Q: What surface of the target does this antibody Fv cover?

A: It covers several strands of a BrnT family toxin from Sphaerochaeta, along with neighbouring helices and a loop. All structures and binding effects here are computed from modelled interfaces, not measured.

Q: Here is the target: MYTWDPEKSKKNKKKHGFSFEDIADVFDDPNLLDWADWEHSTLEETRYQCIGRHGIYLVIMIAYTDRNGVIRIISAREASPREKKAYYEYEEKRR

And the starting design: VH: EVQLVESGAEVVKPGASVKMSCKASGYTLTNDPMHWIKQTPGQGLEWIGAIDMVFDDKSYTQKFKVKATLTSDKSSSTAYMQLSSLTSEDSAVYFCAREDFEDPYLLIYWGQGTSVTVSS VL: DIVMTQSPASLTVSLGQRATISCRASKSLIYKGENYLHWYQQRPGQPPKLLIYLASNLESGVPARFNGSGSGTDFTLNIHPVEEEDAATYYCQHMDDDSGTFGSGTKLEIK

Backbone model:
């Protein structure tokens, strides 16, 4: 299940070109890479980042939290060229 | 907010090595790349390289590929730079700087600098 | 190799006047429609601070008297009106996947 602040989703669309609704399917990418961000985590809420595909052409970076299986999206953007290259290399290794 | 705290000043002899550290605290993403910049009087700012802790990638300016070695410790949010075979040309202030998740390739957070003096 | 040339190397400006700093790149800094050129301020004894990103965008907390402009190979930082706290060295910078390049720097003094 996904949730987010509607105002943050609107700001994300203005800044990065898509709302959180537009890219929530990234979490269904079978090649999704994710990791914990302990510096931004609290005792009650662990922060994560991931990189994955949205459709054929887009690779998306997402900052999110997970609280009892509910994913809360904080920010999302298209992956940088550096990040895309790393994701594609990972995909190739899994072939 | 985000703070980068660098290790203290070093006075070293020619030919030695030095290892400095940069620790991130506050609201930073541990996986944002950490960059290193050299500043000398008269030459200004020189980018040394960067380390990406998520993908274990390192980038160096060609000039620094042999001189500098970048490493990191994700569990402590600490990046390290080792300089080898020191000469007087390596006397400088060395800054660490870090990107933010929202804006890749922008050096938003900066440490206070580590002064290295190579005395002959 | 990208060469970043700033001019002037130093300038002295009276309080309240305009300071104009130029940065010239040896090749176009445009990538996918954006100018990958940033401006930093470094006050004496302090680390650099990001002022302007992607040629013309003010970083959060930067006063509106700072203005970045230009495209391709030629870029300008304007400060108007100049205040005492603006005494610093200013650097342009280009960064991409393989490198970061700083300009030679421009020292601004207030008279």
């Amino acid at each position: 299940m996904y949730t987010w602040d509607p105002e943050k989703s609107k700001k994300n669309k203005k800044k990065h070109g898509f709302s959180f609704e537009d890219i929530a399917d990234v979490f269904d990418d079978p090649n999704l890479l994710d990791w914990a961000d302990w510096e931004h985590s609290t005792l009650e809420e662990t922060r994560y980042q991931c990189i994955g595909r949205h459709g054929i052409y887009l690779v998306i970076m997402i900052a999110y939290t997970d609280r009892n299986g509910v994913i809360r999206i904080i920010s999302a953007r298209e992956a940088s060229p550096r990040e895309k290259k790393a994701y594609y290399e990972y995909e190739e290794k899994r072939r | 907010e985000v703070q980068l705290v660098e290790s203290g000043a070093e006075v070293v002899k020619p030919g030695a090595s030095v290892k400095m550290s940069c620790k991130a605290s506050g609201y930073t993403l541990t996986n944002d790349p950490m960059h290193w910049i050299k500043q000398t009087p008269g030459q200004g700012l020189e980018w040394i390289g960067a380390i990406d802790m998520v993908f274990d990638d390192k980038s160096y300016t060609q000039k620094f590929k042999v001189k500098a070695t970048l490493t990191s410790d994700k569990s402590s949010s600490t990046a390290y730079m080792q300089l080898s075979s020191l000469t007087s040309e390596d006397s400088a202030v060395y800054f660490c700087a870090r990107e933010d998740f929202e804006d890749p390739y922008l050096l938003i957070y900066w440490g206070q600098g580590t002064s290295v003096t190579v005395s002959s | 190799d990208i060469v970043m040339t700033q001019s002037p190397a130093s300038l002295t400006v009276s309080l309240g006047q305009r300071a104009t700093i130029s940065c010239r790149a040896s090749k176009s800094l445009i990538y996918k429609g954006e100018n990958y050129l940033h401006w930093y301020q470094q006050r004496p004894g302090q680390p650099p601070k990001l002022l302007i990103y992607l040629a013309s965008n003010l970083e959060s907390g930067v006063p509106a008297r700072f203005n970045g402009s230009g495209s391709g190979t030629d870029f300008t930082l304007n400060i108007h009106p100049v205040e005492e706290e603006d005494a610093a060295t200013y650097y342009c910078q280009h960064m991409d996947d393989d490198s970061g390049t700083f300009g030679s720097g421009t020292k601004l003094e207030i008279k």

How are residues named?

A: Numbering is sequential along each chain. Binder residues are marked heavy or light; the rest are the target's.

Q: Heavy Asp103 forms a salt bridge with Lys15. Does heavy D103Q weaken or strengthen binding?

A: Neither; predicted binding is steady. Glutamine finds no lasting partner, so the bridge seems dispensable, perhaps because heavy Glu102 also pairs with Lys15. Aspartate stays.

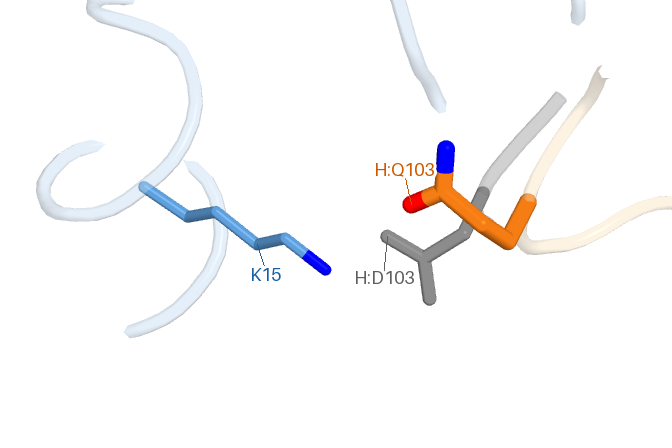
Heavy D103Q beside Lys15, with the old side chain gray, the new one orange and the target blue. Each close-up shows one of several predicted models, with close polar atoms joined by dashes; the description keeps to bonds found in a majority of the models.

Q: Light Lys32 sits near another positive charge, Lys84. Can you tell me whether light K32E improves or worsens binding?

A: Neither; it looks neutral in the model. Reversing the charge should remove any repulsion, but glutamate makes no stable contact. The starting design stands.

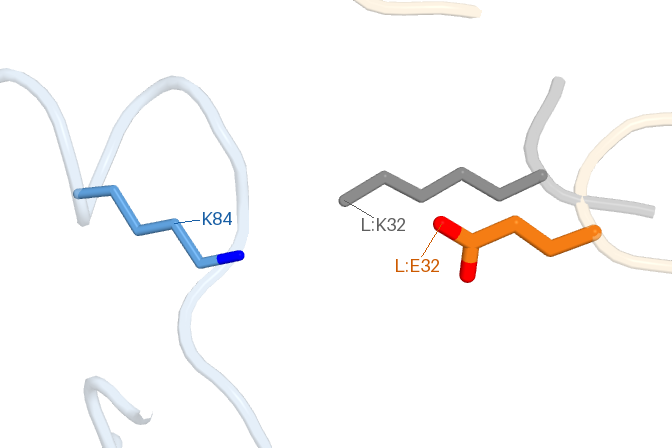
Light K32E near target Lys84.

Q: Heavy Asn31, in CDR-H1, rests against Trp35. Should I expect heavy N31F to boost binding?

A: Yes, a boost is predicted. Phenylalanine covers Trp35, Ala36 and Asp37, while backbone hydrogen bonds appear between heavy Gly26 and His40 and between heavy Ser77 and Glu39. The broad ring probably buries more of this strand than a small amide can. This becomes the best design so far.

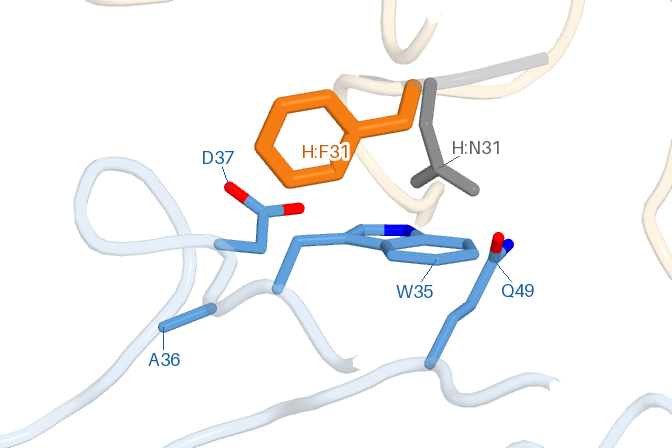
Heavy N31F with target Trp35, Ala36, Asp37 and Gln49.

Q: Next door, heavy Asp32 only grazes Gln49. Does heavy D32Q weaken or strengthen binding?

A: Neither; the prediction holds level. The longer glutamine hydrogen-bonds to Gln49, but the heavy Ser77 bond to Glu39 disappears, possibly offsetting it. The substitution is set aside.

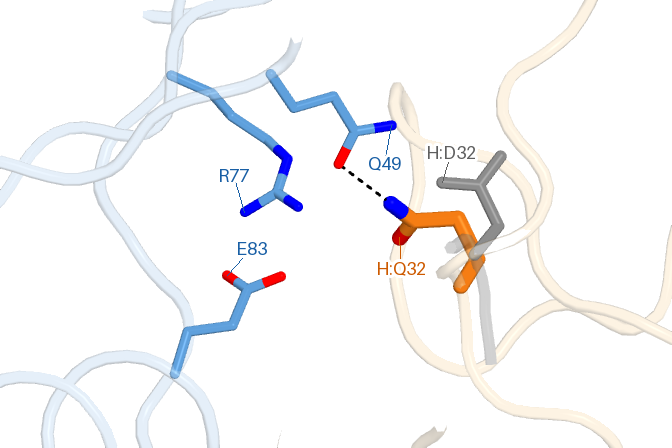
Heavy D32Q with target Gln49, Arg77 and Glu83.

Q: Heavy Phe55, in CDR-H2, lies against Leu33, Trp35 and Ala86. Does heavy F55L improve or worsen binding?

A: It worsens predicted binding. Leucine retains only Ala86, and heavy Thr30 and heavy Phe31 lose contacts around Asp37. In this design, the smaller side chain apparently spans the hydrophobic patch less well. Phenylalanine stays.

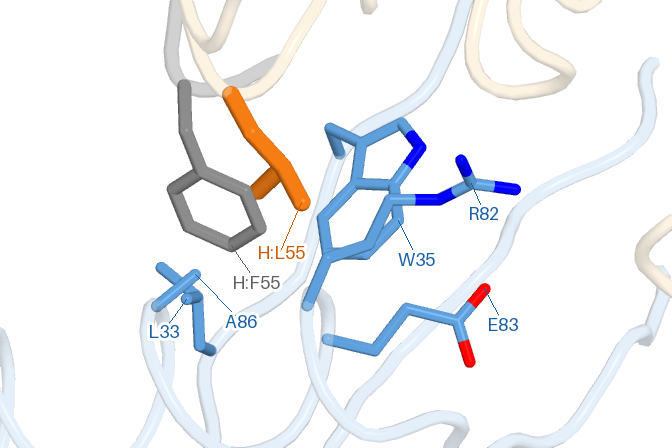
Heavy F55L facing target Leu33, Trp35 and Ala86.

Q: Heavy Glu99, in CDR-H3, makes a salt bridge with Arg82. Should I expect a boost from heavy E99Y?

A: No, expect a decline. Tyrosine hydrogen-bonds to Glu83 instead, and the binder shifts on the target. Lost charge pairing or added bulk could be responsible, and glutamate remains.

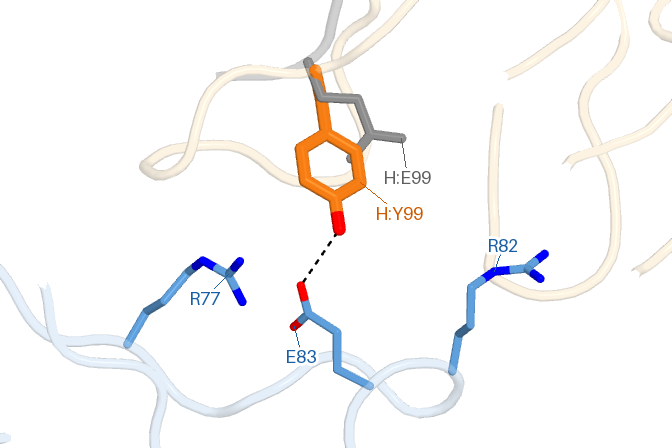
Heavy E99Y with target Arg77, Arg82 and Glu83.

Q: Heavy Phe101 nestles among Gln49, Met61, Ile62, Ala63, Ser75 and Arg77, with a backbone hydrogen bond to Arg77. Heavy Phe55 still covers its hydrophobic patch. Does heavy F55W/F101Y weaken or strengthen binding?

A: It greatly weakens predicted binding and is dropped. The binder cannot be placed reliably, so its contacts are unknown. Both side chains grow, which might cause crowding, but neither can be singled out.

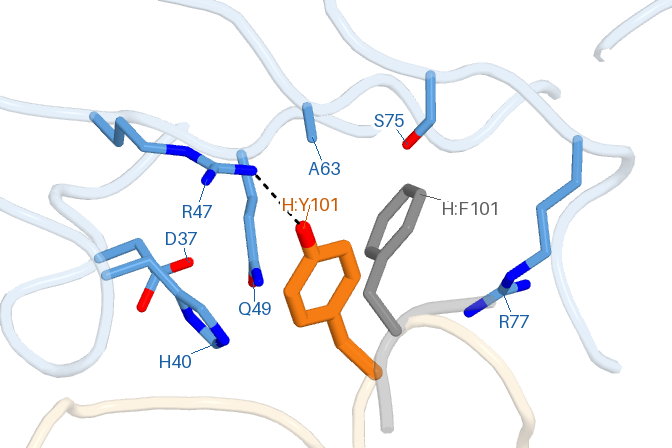
Heavy F101Y, one of the paired substitutions, with target Gln49, Ala63, Ser75 and Arg77.

Q: Can you tell me whether heavy F55Y, adding a hydroxyl to the ring on Leu33, Trp35 and Ala86, improves or worsens binding?

A: It worsens it in the model. Tyrosine keeps Leu33 and Ala86 but loses Trp35, and the same CDR-H1 contacts go as with leucine. The polar hydroxyl may unsettle the ring on this nonpolar surface. It is not kept.

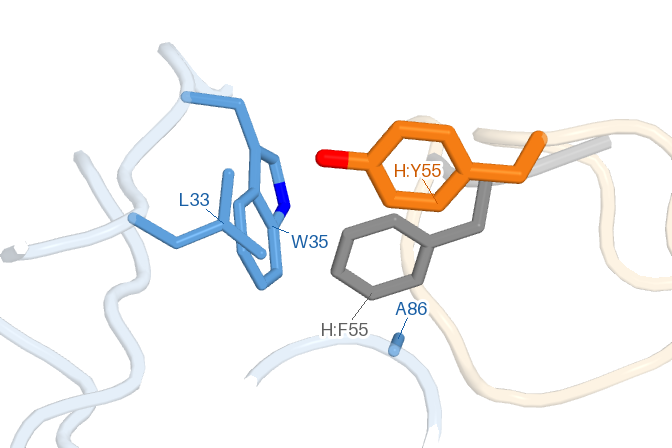
Heavy F55Y with target Leu33, Trp35 and Ala86.

Q: Heavy Tyr105 touches Ser80, Pro81 and Arg82 and hydrogen-bonds to the Arg82 backbone, while heavy Asp32 skims Gln49. Should I expect heavy D32Q/Y105W to boost binding?

A: Yes, the model favors it, making it the best design so far. Glutamine bonds to Gln49, tryptophan rests on Pro81, and light Asp97 gains a salt bridge with Arg82, though heavy Phe55 leaves Leu33. Aromatic faces suit proline rings, and heavy D32Q alone is neutral, so the gain probably comes from tryptophan or the combination.

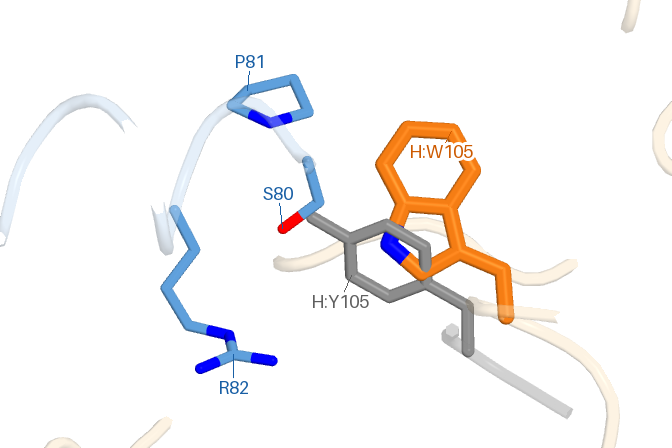
Heavy Y105W, one of the paired substitutions, with target So80, Pro81 and Arg82.

Q: Heavy Pro33 just brushes Arg82. Does heavy P33T weaken or strengthen binding?

A: It is predicted to weaken it. Threonine's contact with Arg82 is just as marginal, while heavy Phe31 loses Asp37 and heavy Phe55 loses Trp35. Proline stays; its rigidity may help position those rings.

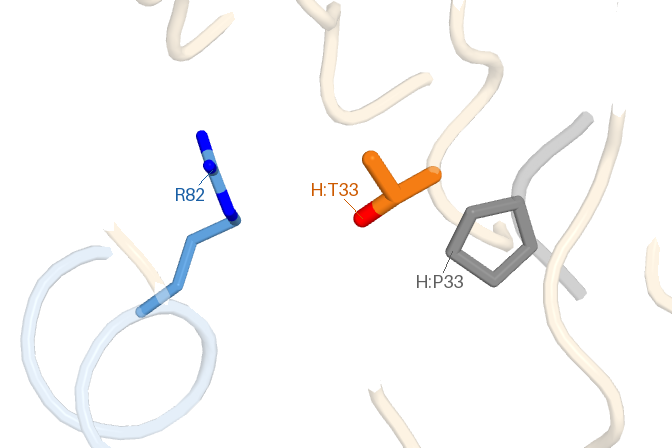
Heavy P33T near target Arg82.

Q: Heavy Phe55 now touches Trp35, Glu83 and Ala86. Does heavy F55L improve or worsen binding in this setting?

A: Neither; this time the prediction is neutral. Leucine keeps the same partners. With Leu33 no longer engaged, a smaller hydrophobe may suffice, so a substitution's effect can depend on its background. Phenylalanine is retained.

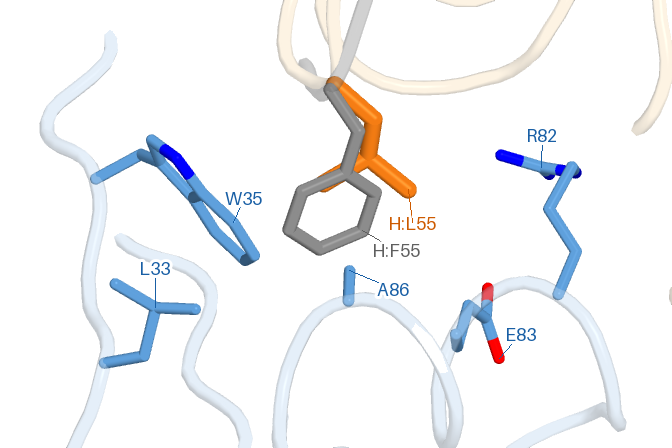
Heavy F55L with target Trp35, Glu83 and Ala86.

Q: Heavy Leu29 now has no consistent contact with the target. Should I expect heavy L29T to boost binding?

A: Yes, a gain is predicted, and this becomes the best design so far. Threonine has no consistent contact either, so the contacts leave the result unexplained.

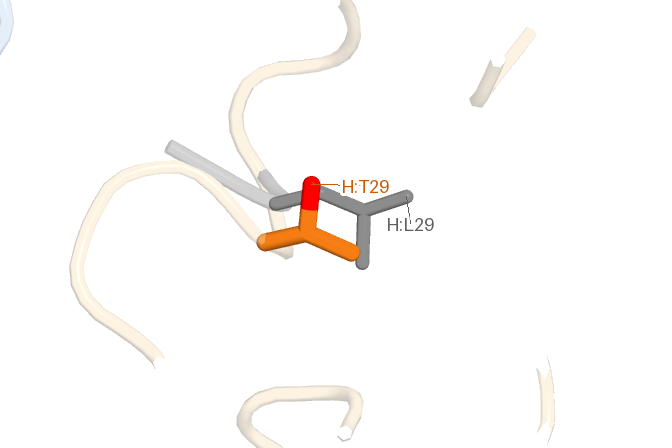
Heavy L29T, with no target residue close enough to draw.

Q: Heavy Phe101 still occupies its pocket around Met61 and Ala63. Does heavy F101W weaken or strengthen binding?

A: It sharply weakens modelled binding. Tryptophan keeps most partners and adds Ala76, but loses Gln49. The hydrogen bonds from heavy Gln32 to Gln49 and heavy Thr30 to Asp37 also go. The larger ring seems to fit only at its neighbours' expense, and is rejected.

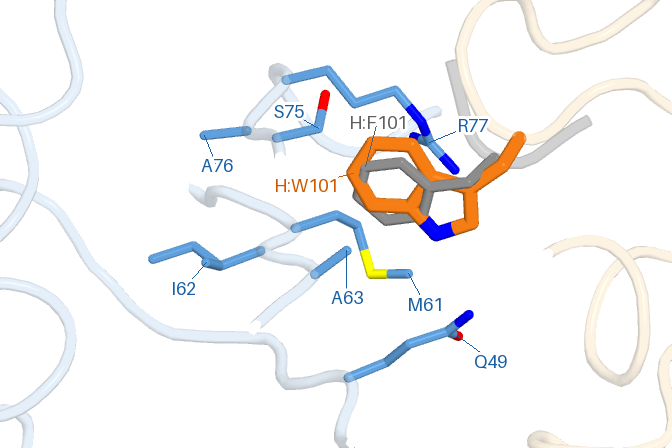
Heavy F101W among target Gln49, Met61, Ala63, Ala76 and Arg77.

Q: Heavy Pro104 leans on Arg77. Can you tell me whether heavy P104V improves or worsens binding?

A: Neither; computed binding is about the same. Valine also leans on Arg77, suggesting that either compact nonpolar residue serves. Proline stays.

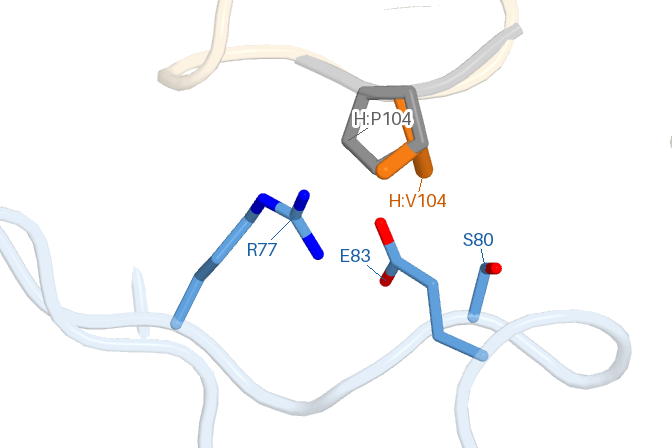
Heavy P104V with target Arg77, Ser80 and Glu83.

Q: Back in the pocket around Met61 and Ala63, should I expect heavy F101Y alone to boost binding?

A: No, expect a steep decline. Tyrosine holds only Ala63 and the backbone bond to Arg77. Its hydroxyl probably lacks room or a polar partner in the pocket. Phenylalanine remains.

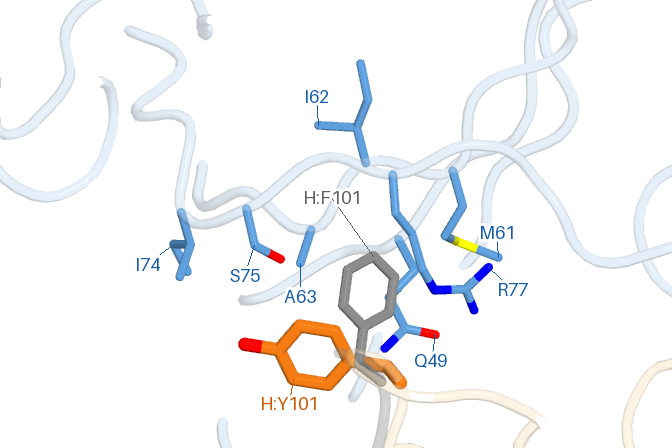
Heavy F101Y among target Gln49, Met61, Ala63, Ser75 and Arg77.

Q: Light Tyr31 lies against Pro81, and heavy Phe101 fills that same pocket. Does heavy F101H/light Y31S weaken or strengthen binding?

A: Predicted binding is far weaker, with no dependable placement of the binder. Both substitutions reduce hydrophobic surface, a plausible cause, but their effects cannot be separated. Neither is kept.

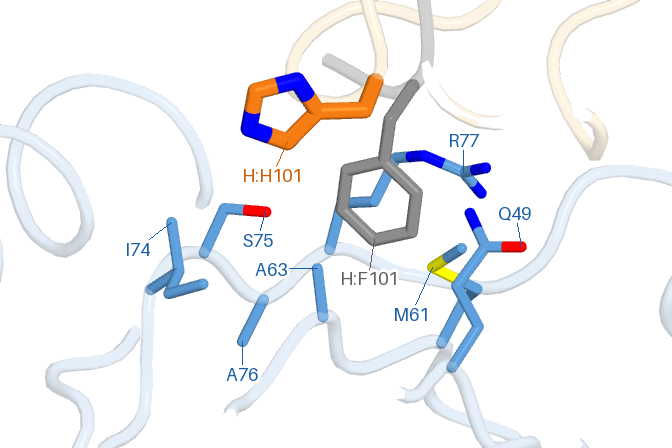
Heavy F101H, one of the paired substitutions, with target Gln49, Met61, Ala63 and Arg77.

Q: Heavy Gly26 makes a backbone hydrogen bond to His40. Does heavy G26K improve or worsen binding?

A: It worsens it in the prediction. Lysine lies against Glu39 instead and the binder moves, separating heavy Tyr27 from Arg47 and heavy Thr30 from Asp37. Glycine stays; it may allow a loop shape that side chains disturb.

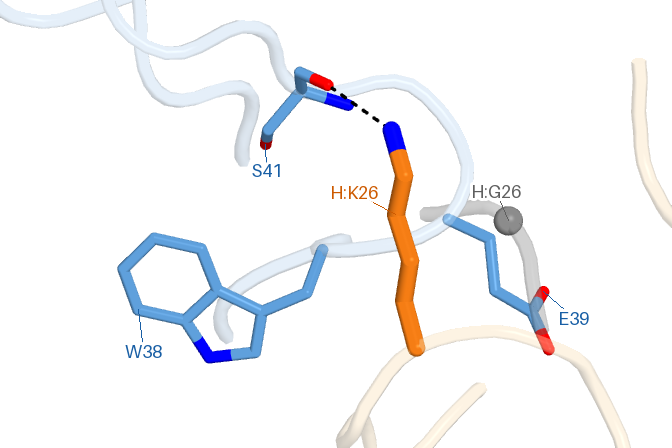
Heavy G26K near target Trp38, Glu39 and Ser41, with the old binder laid onto the new pose.

Q: With heavy Gly26 bonded to His40 and heavy Pro33 at the edge of Arg82, should I expect a boost from heavy G26S/P33L?

A: No, expect a large decline. Serine meets Glu39 and leucine presses against Arg82, but the binder again shifts and loses those Arg47 and Asp37 contacts. Replacing both glycine and proline may reshape CDR-H1, though neither substitution is isolated. The variant is dropped.

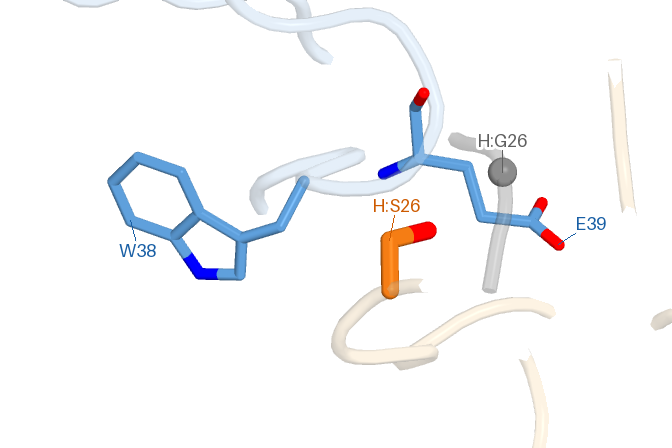
Heavy G26S, one of the paired substitutions, near target Trp38 and Glu39, with the old binder laid onto the new pose.

Q: Which design is best overall?

A: The one carrying heavy L29T/N31F/D32Q/Y105W, with the light chain unchanged. It is predicted to bind far better than the start, and its interface is modelled with confidence.

Its sequence is: VH: EVQLVESGAEVVKPGASVKMSCKASGYTTTFQPMHWIKQTPGQGLEWIGAIDMVFDDKSYTQKFKVKATLTSDKSSSTAYMQLSSLTSEDSAVYFCAREDFEDPWLLIYWGQGTSVTVSS VL: DIVMTQSPASLTVSLGQRATISCRASKSLIYKGENYLHWYQQRPGQPPKLLIYLASNLESGVPARFNGSGSGTDFTLNIHPVEEEDAATYYCQHMDDDSGTFGSGTKLEIK

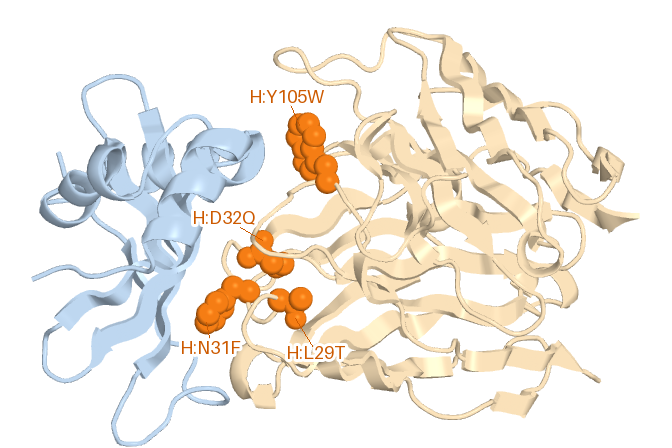
The final complex, with the target pale blue, the binder pale orange and the changed side chains as orange spheres.

Q: What does this target want from a binder?

A: Above all, the predictions favor phenylalanine at heavy 101, in the pocket around Met61 and Ala63. Around Trp35 they favor phenylalanine at heavy 31 and a hydrophobe at heavy 55, where phenylalanine is safest and leucine depends on context. Heavy Trp105 on Pro81 is favored together with heavy Gln32 bonding to Gln49, as is threonine at heavy 29, for unclear reasons.

Acidic side chains complement the target's positive charges in the final model: heavy Asp52 and light Asp97 pair with Arg82, and heavy Glu102 with Lys15. An individual polar contact need not matter, however, as the neutral heavy D103Q suggests.

The predictions argue against larger or more polar rings at heavy 101, tyrosine at heavy 55 or 99, and replacing heavy Gly26 or heavy Pro33, which probably keep CDR-H1 in shape.